# Fitting a nanobody to a methyltransferase DNA-binding domain

A surface that mixes charged groups with nonpolar patches poses a chemical problem: a binder must cover the oily parts without stranding polar groups away from water. This site, on a Corynebacterium protein containing a methylated-DNA-[protein]-cysteine S-methyltransferase DNA-binding domain, presents arginines and exposed backbone alongside tyrosine, proline and methionine.

Target: MDDLHDRVGEVLALIDDGEVTGYGEIAGAIGVPRGARAVARALANGGFGWDLAAPVIPVGTVRGGQGRSRHFIVPEMGEGENSRSAGLARRAVSFTRDGDNLLIPTSQCLDADELAERLGLSGR

Starting nanobody: EVQLVESGGGLVQPGRSLTLSCAASGFLFDNSYTGWYRQAPGKQRELVAAIDVRLLSIADSVKGRFTISRDNAKNSIYLQMNSLRPEDTALYYCAADDDDVGVMYWGQGTQVTVSS

Modelled complex:
Amino acid sequence: MDDLHDRVGEVLALIDDGEVTGYGEIAGAIGVPRGARAVARALANGGFGWDLAAPVIPVGTVRGGQGRSRHFIVPEMGEGENSRSAGLARRAVSFTRDGDNLLIPTSQCLDADELAERLGLSGR
Amino acid sequence: EVQLVESGGGLVQPGRSLTLSCAASGFLFDNSYTGWYRQAPGKQRELVAAIDVRLLSIADSVKGRFTISRDNAKNSIYLQMNSLRPEDTALYYCAADDDDVGVMYWGQGTQVTVSS
Repeated sequence: MDDLHDRVGEVLALIDDGEVTGYGEIAGAIGVPRGARAVARALANGGFGWDLAAPVIPVGTVRGGQGRSRHFIVPEMGEGENSRSAGLARRAVSFTRDGDNLLIPTSQCLDADELAERLGLSGR
Repeated sequence: EVQLVESGGGLVQPGRSLTLSCAASGFLFDNSYTGWYRQAPGKQRELVAAIDVRLLSIADSVKGRFTISRDNAKNSIYLQMNSLRPEDTALYYCAADDDDVGVMYWGQGTQVTVSS
């Protein structure tokens, strides 16, 4: 059964260059409450290309603090052209490097309501 | 209540191996971001190894010696530490991203001491 996989794929296609989002935001957009882990599973198993999946980042590192940070602090991961920084760069996402971390502006993050709105417009 | 509980730390001689475990309750690791961090006295906490969906991260200082793995059936992550060195001495923390709530959970840590 690939309904979740297909819904995740539809949302991924609606993320424009320069934008990022979280697993939970995608889950909210497709109507799967508390479904971030199911989205992560779909991304792990679903055969999506890295350029399509790269903008989905672990956003919880910011929200665990004061909620006032201007950047997500996201570890660099992967190797070569399959690294997070390479994927984000190919998607024109702005970031700076701080040691082993990437600082990604929070202003670039799509929330579930924005993704759901795009999903609704695409189906019209 | 979410709890991450590390175990497997201890005092070992250089060159030996340890396996750290982290079990979660109230939260499923699944394929979300999870990882191991460490903090030595007087130093900042640093990433040791992490898994996020299909990506893997291993700190340069431990590459080739440490391996992270995840067992979703046991809701646990592991850090296999081989060829331990005195500079690996630190408090090791398990961490997990709960992107549905927008927070990072942390364990209380397990001490690893590598000494002759």

All structures and binding effects described here come from a prediction model, not from experiments. Numbering runs sequentially along each chain rather than following an antibody scheme. Mutations are always in the nanobody, whose binding loops are CDR1, CDR2 and CDR3, and each variant is built on and compared with the best design so far.

## 1. D52E+V53A+D99F

In CDR2, D52 hydrogen-bonds to target Y23 and forms a salt bridge with target R84, while V53 rests against target Y23, A40, L43 and A44. In CDR3, D99 hydrogen-bonds to the target backbone at Y23 and G24.

The variant ranks better and is carried forward. E52 keeps both polar links and reaches target P58, A53 makes only light contact, and F99 lies against target Y23, A40 and P58. Covering this largely nonpolar patch with a ring plausibly helps, though no mutation is tested alone.

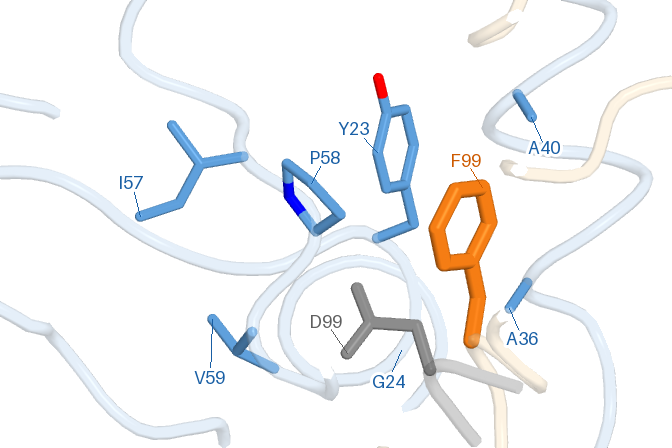
D99F, with the old side chain gray, the new one orange, and target residues including Y23, A40 and P58 blue. Each close-up shows one of several predicted models, with close polar atoms joined by dashes; the text follows the consensus of the predictions, so the two can differ.

## 2. L28Q+Y33W+A53V

In CDR1, L28 grazes target R37 and Y33 contacts target P58 and P75. A53 skims target A40 and A44.

The combination is predicted to be neutral and is not kept. Q28 and V53 make fuller contact, but W33 loses target P58 and E52 stops packing against target Y23. Gains and losses may cancel.

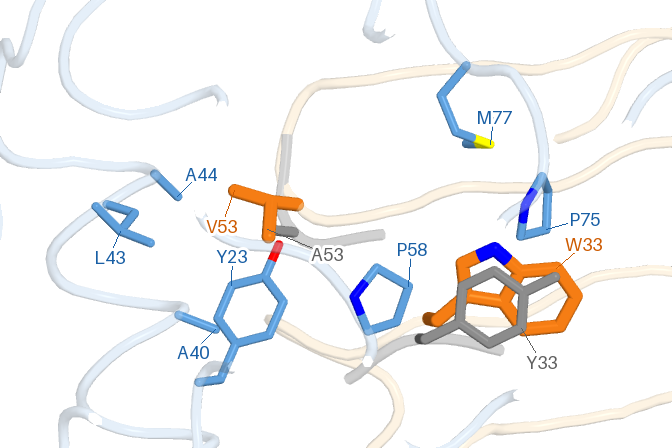
A53V and Y33W beside target Y23, A40, A44, P58 and P75.

## 3. Y33F+R54W+D100F

Y33 sits against target P58 and P75, and CDR2's R54 against target A44. The nanobody's D100, in CDR3, hydrogen-bonds to the target backbone at G35 and A36.

This variant ranks worse and is dropped. No reliable complex emerges, so its contacts are unknown. Phenylalanine cannot replace aspartate's hydrogen bonds, which is one possible cost.

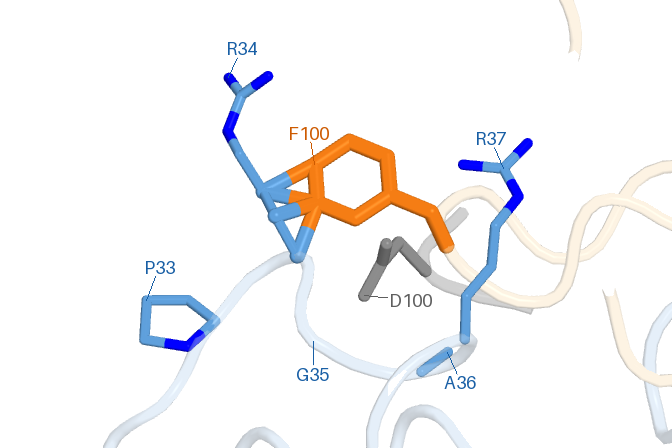
D100F beside target R34, G35 and A36.

## 4. L28D+D30E+S57W

L28 brushes target R37, while nearby D30 forms salt bridges with target R37 and R41. In CDR2, S57 hydrogen-bonds to the backbone of target E76 and touches target M77.

These mutations are predicted to be deleterious together and are discarded. The nanobody's placement becomes uncertain. Acids would seem to suit the arginines, but tryptophan may be too bulky for serine's place.

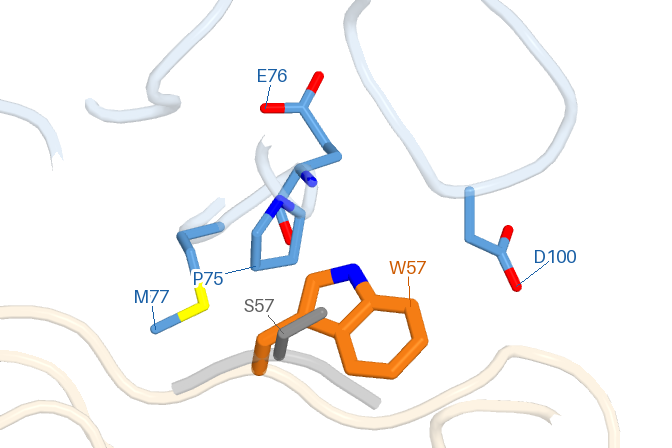
S57W near target P75, E76 and M77.

## 5. G102N+M104D

Both positions lie in CDR3, where G102 lightly touches target V59 and G60, and M104 leans on target T61.

The pair is predicted to be beneficial and is retained. N102 settles against target V59 and G60, while D104 and the unchanged D97 meet target V62. A closer fit along this target loop may explain the gain.

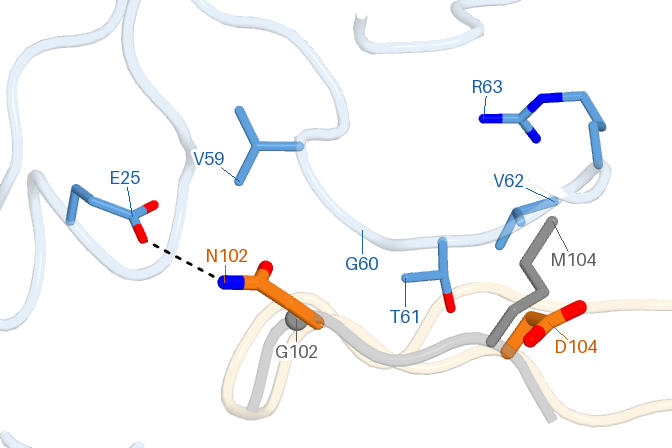
M104D and G102N along target V59, G60, T61 and V62.

## 6. R54G+S57G+V101T

R54 contacts target A44, S57 bonds to the backbone of target E76, and CDR3's V101 just reaches target R34.

The result ranks better and becomes the best design so far. The new residues hardly engage the target, and some contacts elsewhere disappear. However, framework Y37 now meets target R63, framework D60 gains a backbone hydrogen bond with target D100, and A53 packs against target A40. The glycines may let the nanobody settle differently.

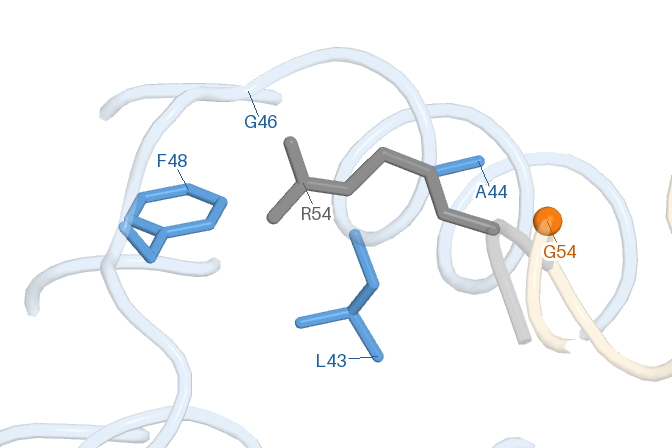
R54G near target L43, A44 and F48.

## 7. E52T+D97I

E52 bonds to target Y23 and pairs with target R84. In CDR3, D97 touches target V62.

The variant ranks far worse and is rejected, with no dependable model of its complex. Threonine is short and uncharged, so losing the salt bridge is a likely cause, although I97 may contribute.

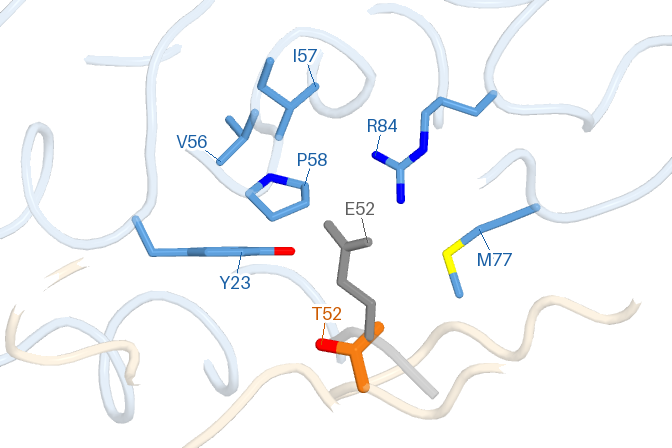
E52T among target Y23, P58 and R84.

## 8. S32N+E52Y+D97H

CDR1's S32 grazes target R37. E52 again starts out linked to target Y23 and R84, and D97 rests on target V62.

The set is predicted to be strongly deleterious and is not adopted. Its geometry is unresolved, but tyrosine would remove the charge facing target R84 and could crowd that space.

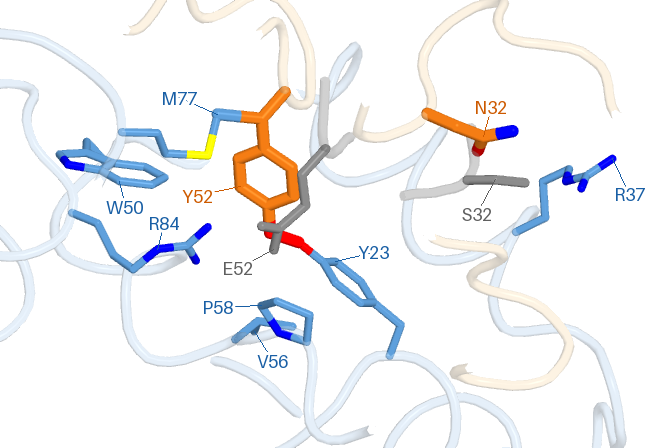
E52Y and S32N with target Y23, R37 and R84.

## 9. L55N

L55, in CDR2, nestles against target W50 and M77.

This single mutation ranks worse, so leucine stays. N55 keeps target M77 but loses target W50, and a new contact between D97 and target G60 does not compensate. A polar amide probably suits these greasy neighbors less well.

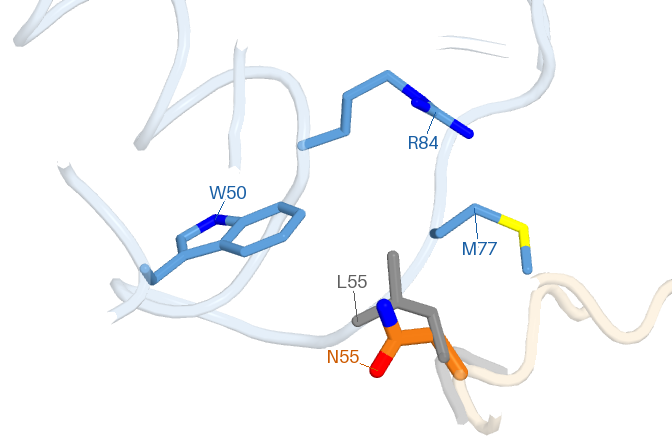
L55N beside target W50, M77 and R84.

## 10. N31Q+Y33V

In CDR1, N31 lies against target A40 and R41, and Y33 now touches target V62 and P75.

The pair is predicted to be deleterious and is set aside. Q31 shifts to target R37 and V33 to target P58. Y37 and D97 both lose target V62, and Y37 also loses target R63, suggesting that the original residues support neighboring contacts.

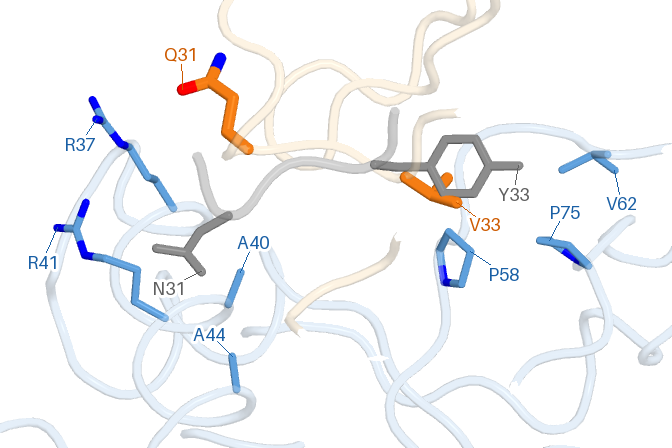
Y33V and N31Q with target R37, R41, P58, V62 and P75.

## 11. A53L+G54I

A53 contacts target Y23 and A40, while G54 only skims target A44.

This variant ranks far worse and is abandoned. The new residues touch the same partners, so contacts do not explain the drop. Crowding or backbone strain in CDR2 is possible.

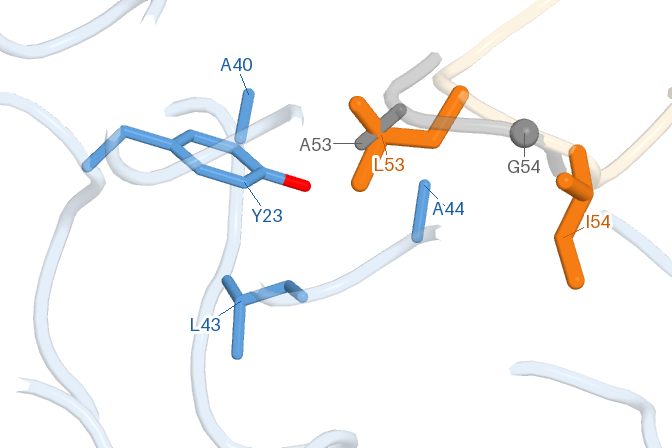
A53L and G54I facing target Y23, A40, L43 and A44.

## 12. L56I

In CDR2, L56 shares a backbone-to-backbone hydrogen bond with target G78.

The mutation is predicted to be beneficial and is kept. That bond persists, while Y37 loses target R63 and D97 loses target V62, so the contacts offer no clear reason. Isoleucine branches nearer the backbone and may favor a suitable local shape.

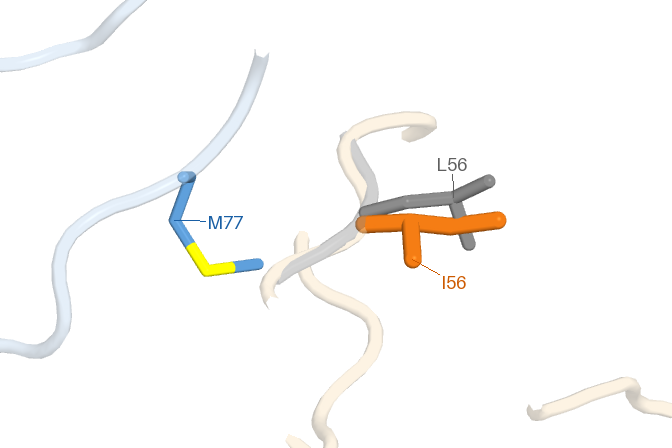
L56I near target M77.

## 13. L28T+D104K

L28 now rests on target R37, and D104 lightly touches target T61.

The variant ranks worse and is left behind. Both replacements keep those contacts, but D30 loses a backbone hydrogen bond to target R37. That loss, or added positive charge near an arginine-rich surface, could be responsible.

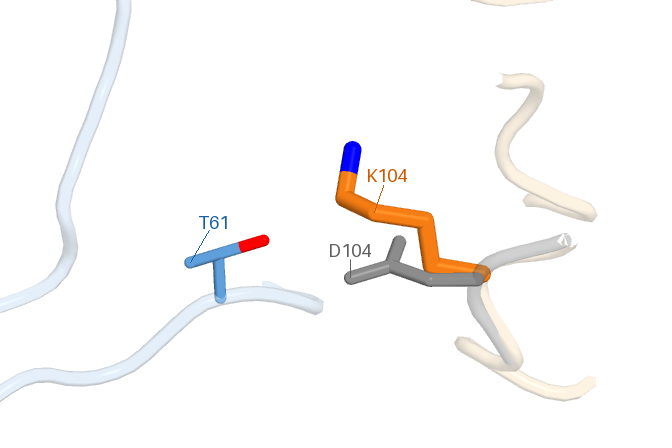
D104K beside target T61.

## 14. N31D+E52R

N31 contacts target R37, A40 and R41, while E52 links target Y23 and R84.

The predicted effect is strongly deleterious, and neither mutation is kept. No trustworthy arrangement is found. Arginine at position 52 would face target R84 with a like charge, making repulsion a reasonable suspect.

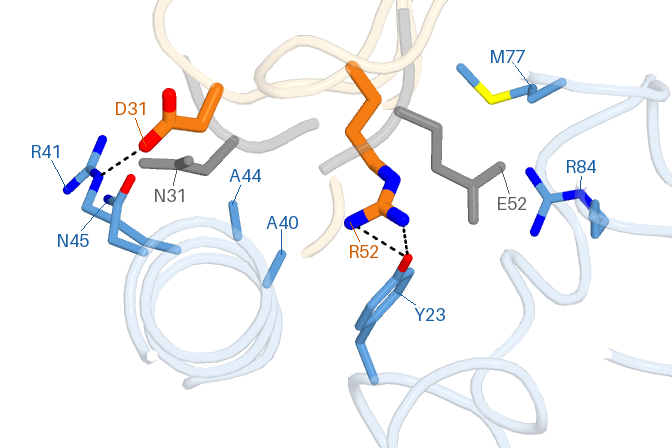
E52R and N31D with target Y23, A40, R41 and R84.

## 15. L28I+D97L

L28 lies against target R37, and D97 now only brushes target G60.

The variant ranks better, and both mutations are carried forward. I28 keeps the same partner, while L97 fits against target P58, G60 and V62. Filling this nonpolar patch probably helps, though the two effects are not separated.

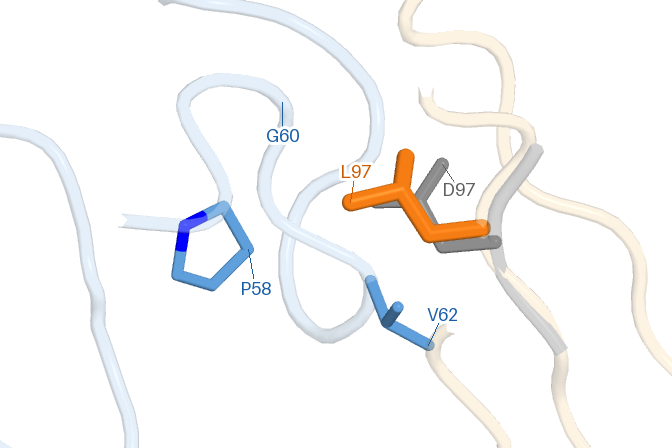
D97L with target P58, G60 and V62.

## 16. I28V+E52D+L97Y

I28 touches target R37, E52 bonds to target Y23 and R84, and L97 covers target P58, G60 and V62.

The combination ranks far worse and is discarded, yielding no credible docked structure. Aspartate at position 52 makes both polar links in the starting design, so shortening alone is an uncertain explanation. It may fall short in the remodeled interface, or Y97 may be too large.

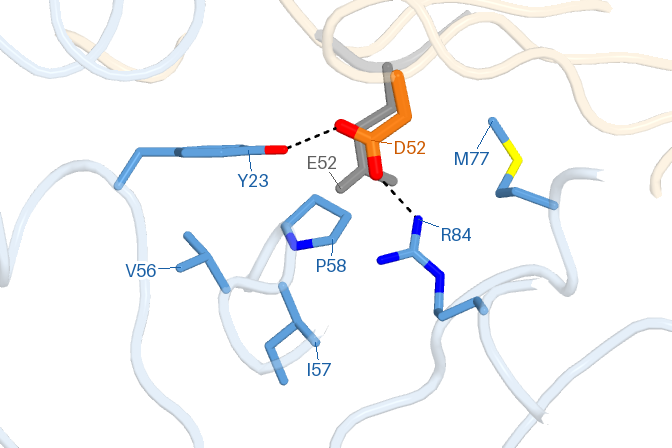
E52D among target Y23, P58 and R84.

## What this target wants

The best design overall is variant 15, which ranks far better than the start and has a confidently predicted interface. It carries L28I+D52E+V53A+R54G+L56I+S57G+D97L+D99F+V101T+G102N+M104D.

Final nanobody: EVQLVESGGGLVQPGRSLTLSCAASGFIFDNSYTGWYRQAPGKQRELVAAIEAGLIGIADSVKGRFTISRDNAKNSIYLQMNSLRPEDTALYYCAALDFDTNVDYWGQGTQVTVSS

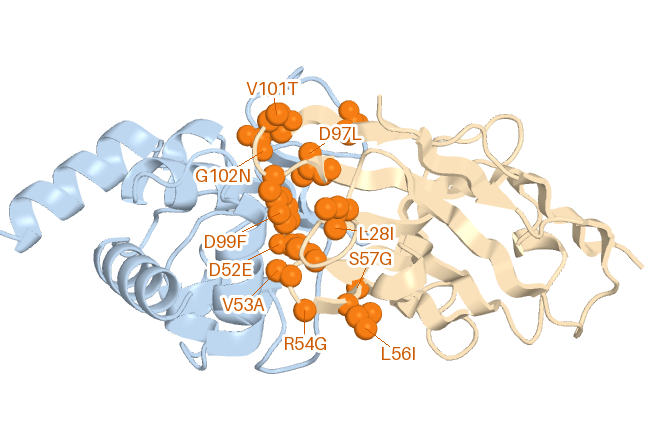
The final complex, with the target pale blue, the nanobody pale orange, and side chains that differ from the start as orange spheres.

The predictions favor glutamate at nanobody position 52, linking target Y23 and R84, surrounded by nonpolar packing. F99 covers target Y23, A40 and P58, L97 and aromatic Y33 meet target P58 and V62, and L55 lies against target W50 and M77. Hydrogen bonds to the target backbone complete the interface, from I56 to target G78 and from the nanobody's D100 to target G35 and A36. Small residues are favored at positions 53, 54 and 57, although valine at 53 appears tolerable.

The predictions argue against removing or reversing the charge at 52, placing bulky residues at both 53 and 54, or putting a polar amide at 55. Only the preferences for L55 and I56 rest on single mutations; the others are inferred from combinations and modeled contacts.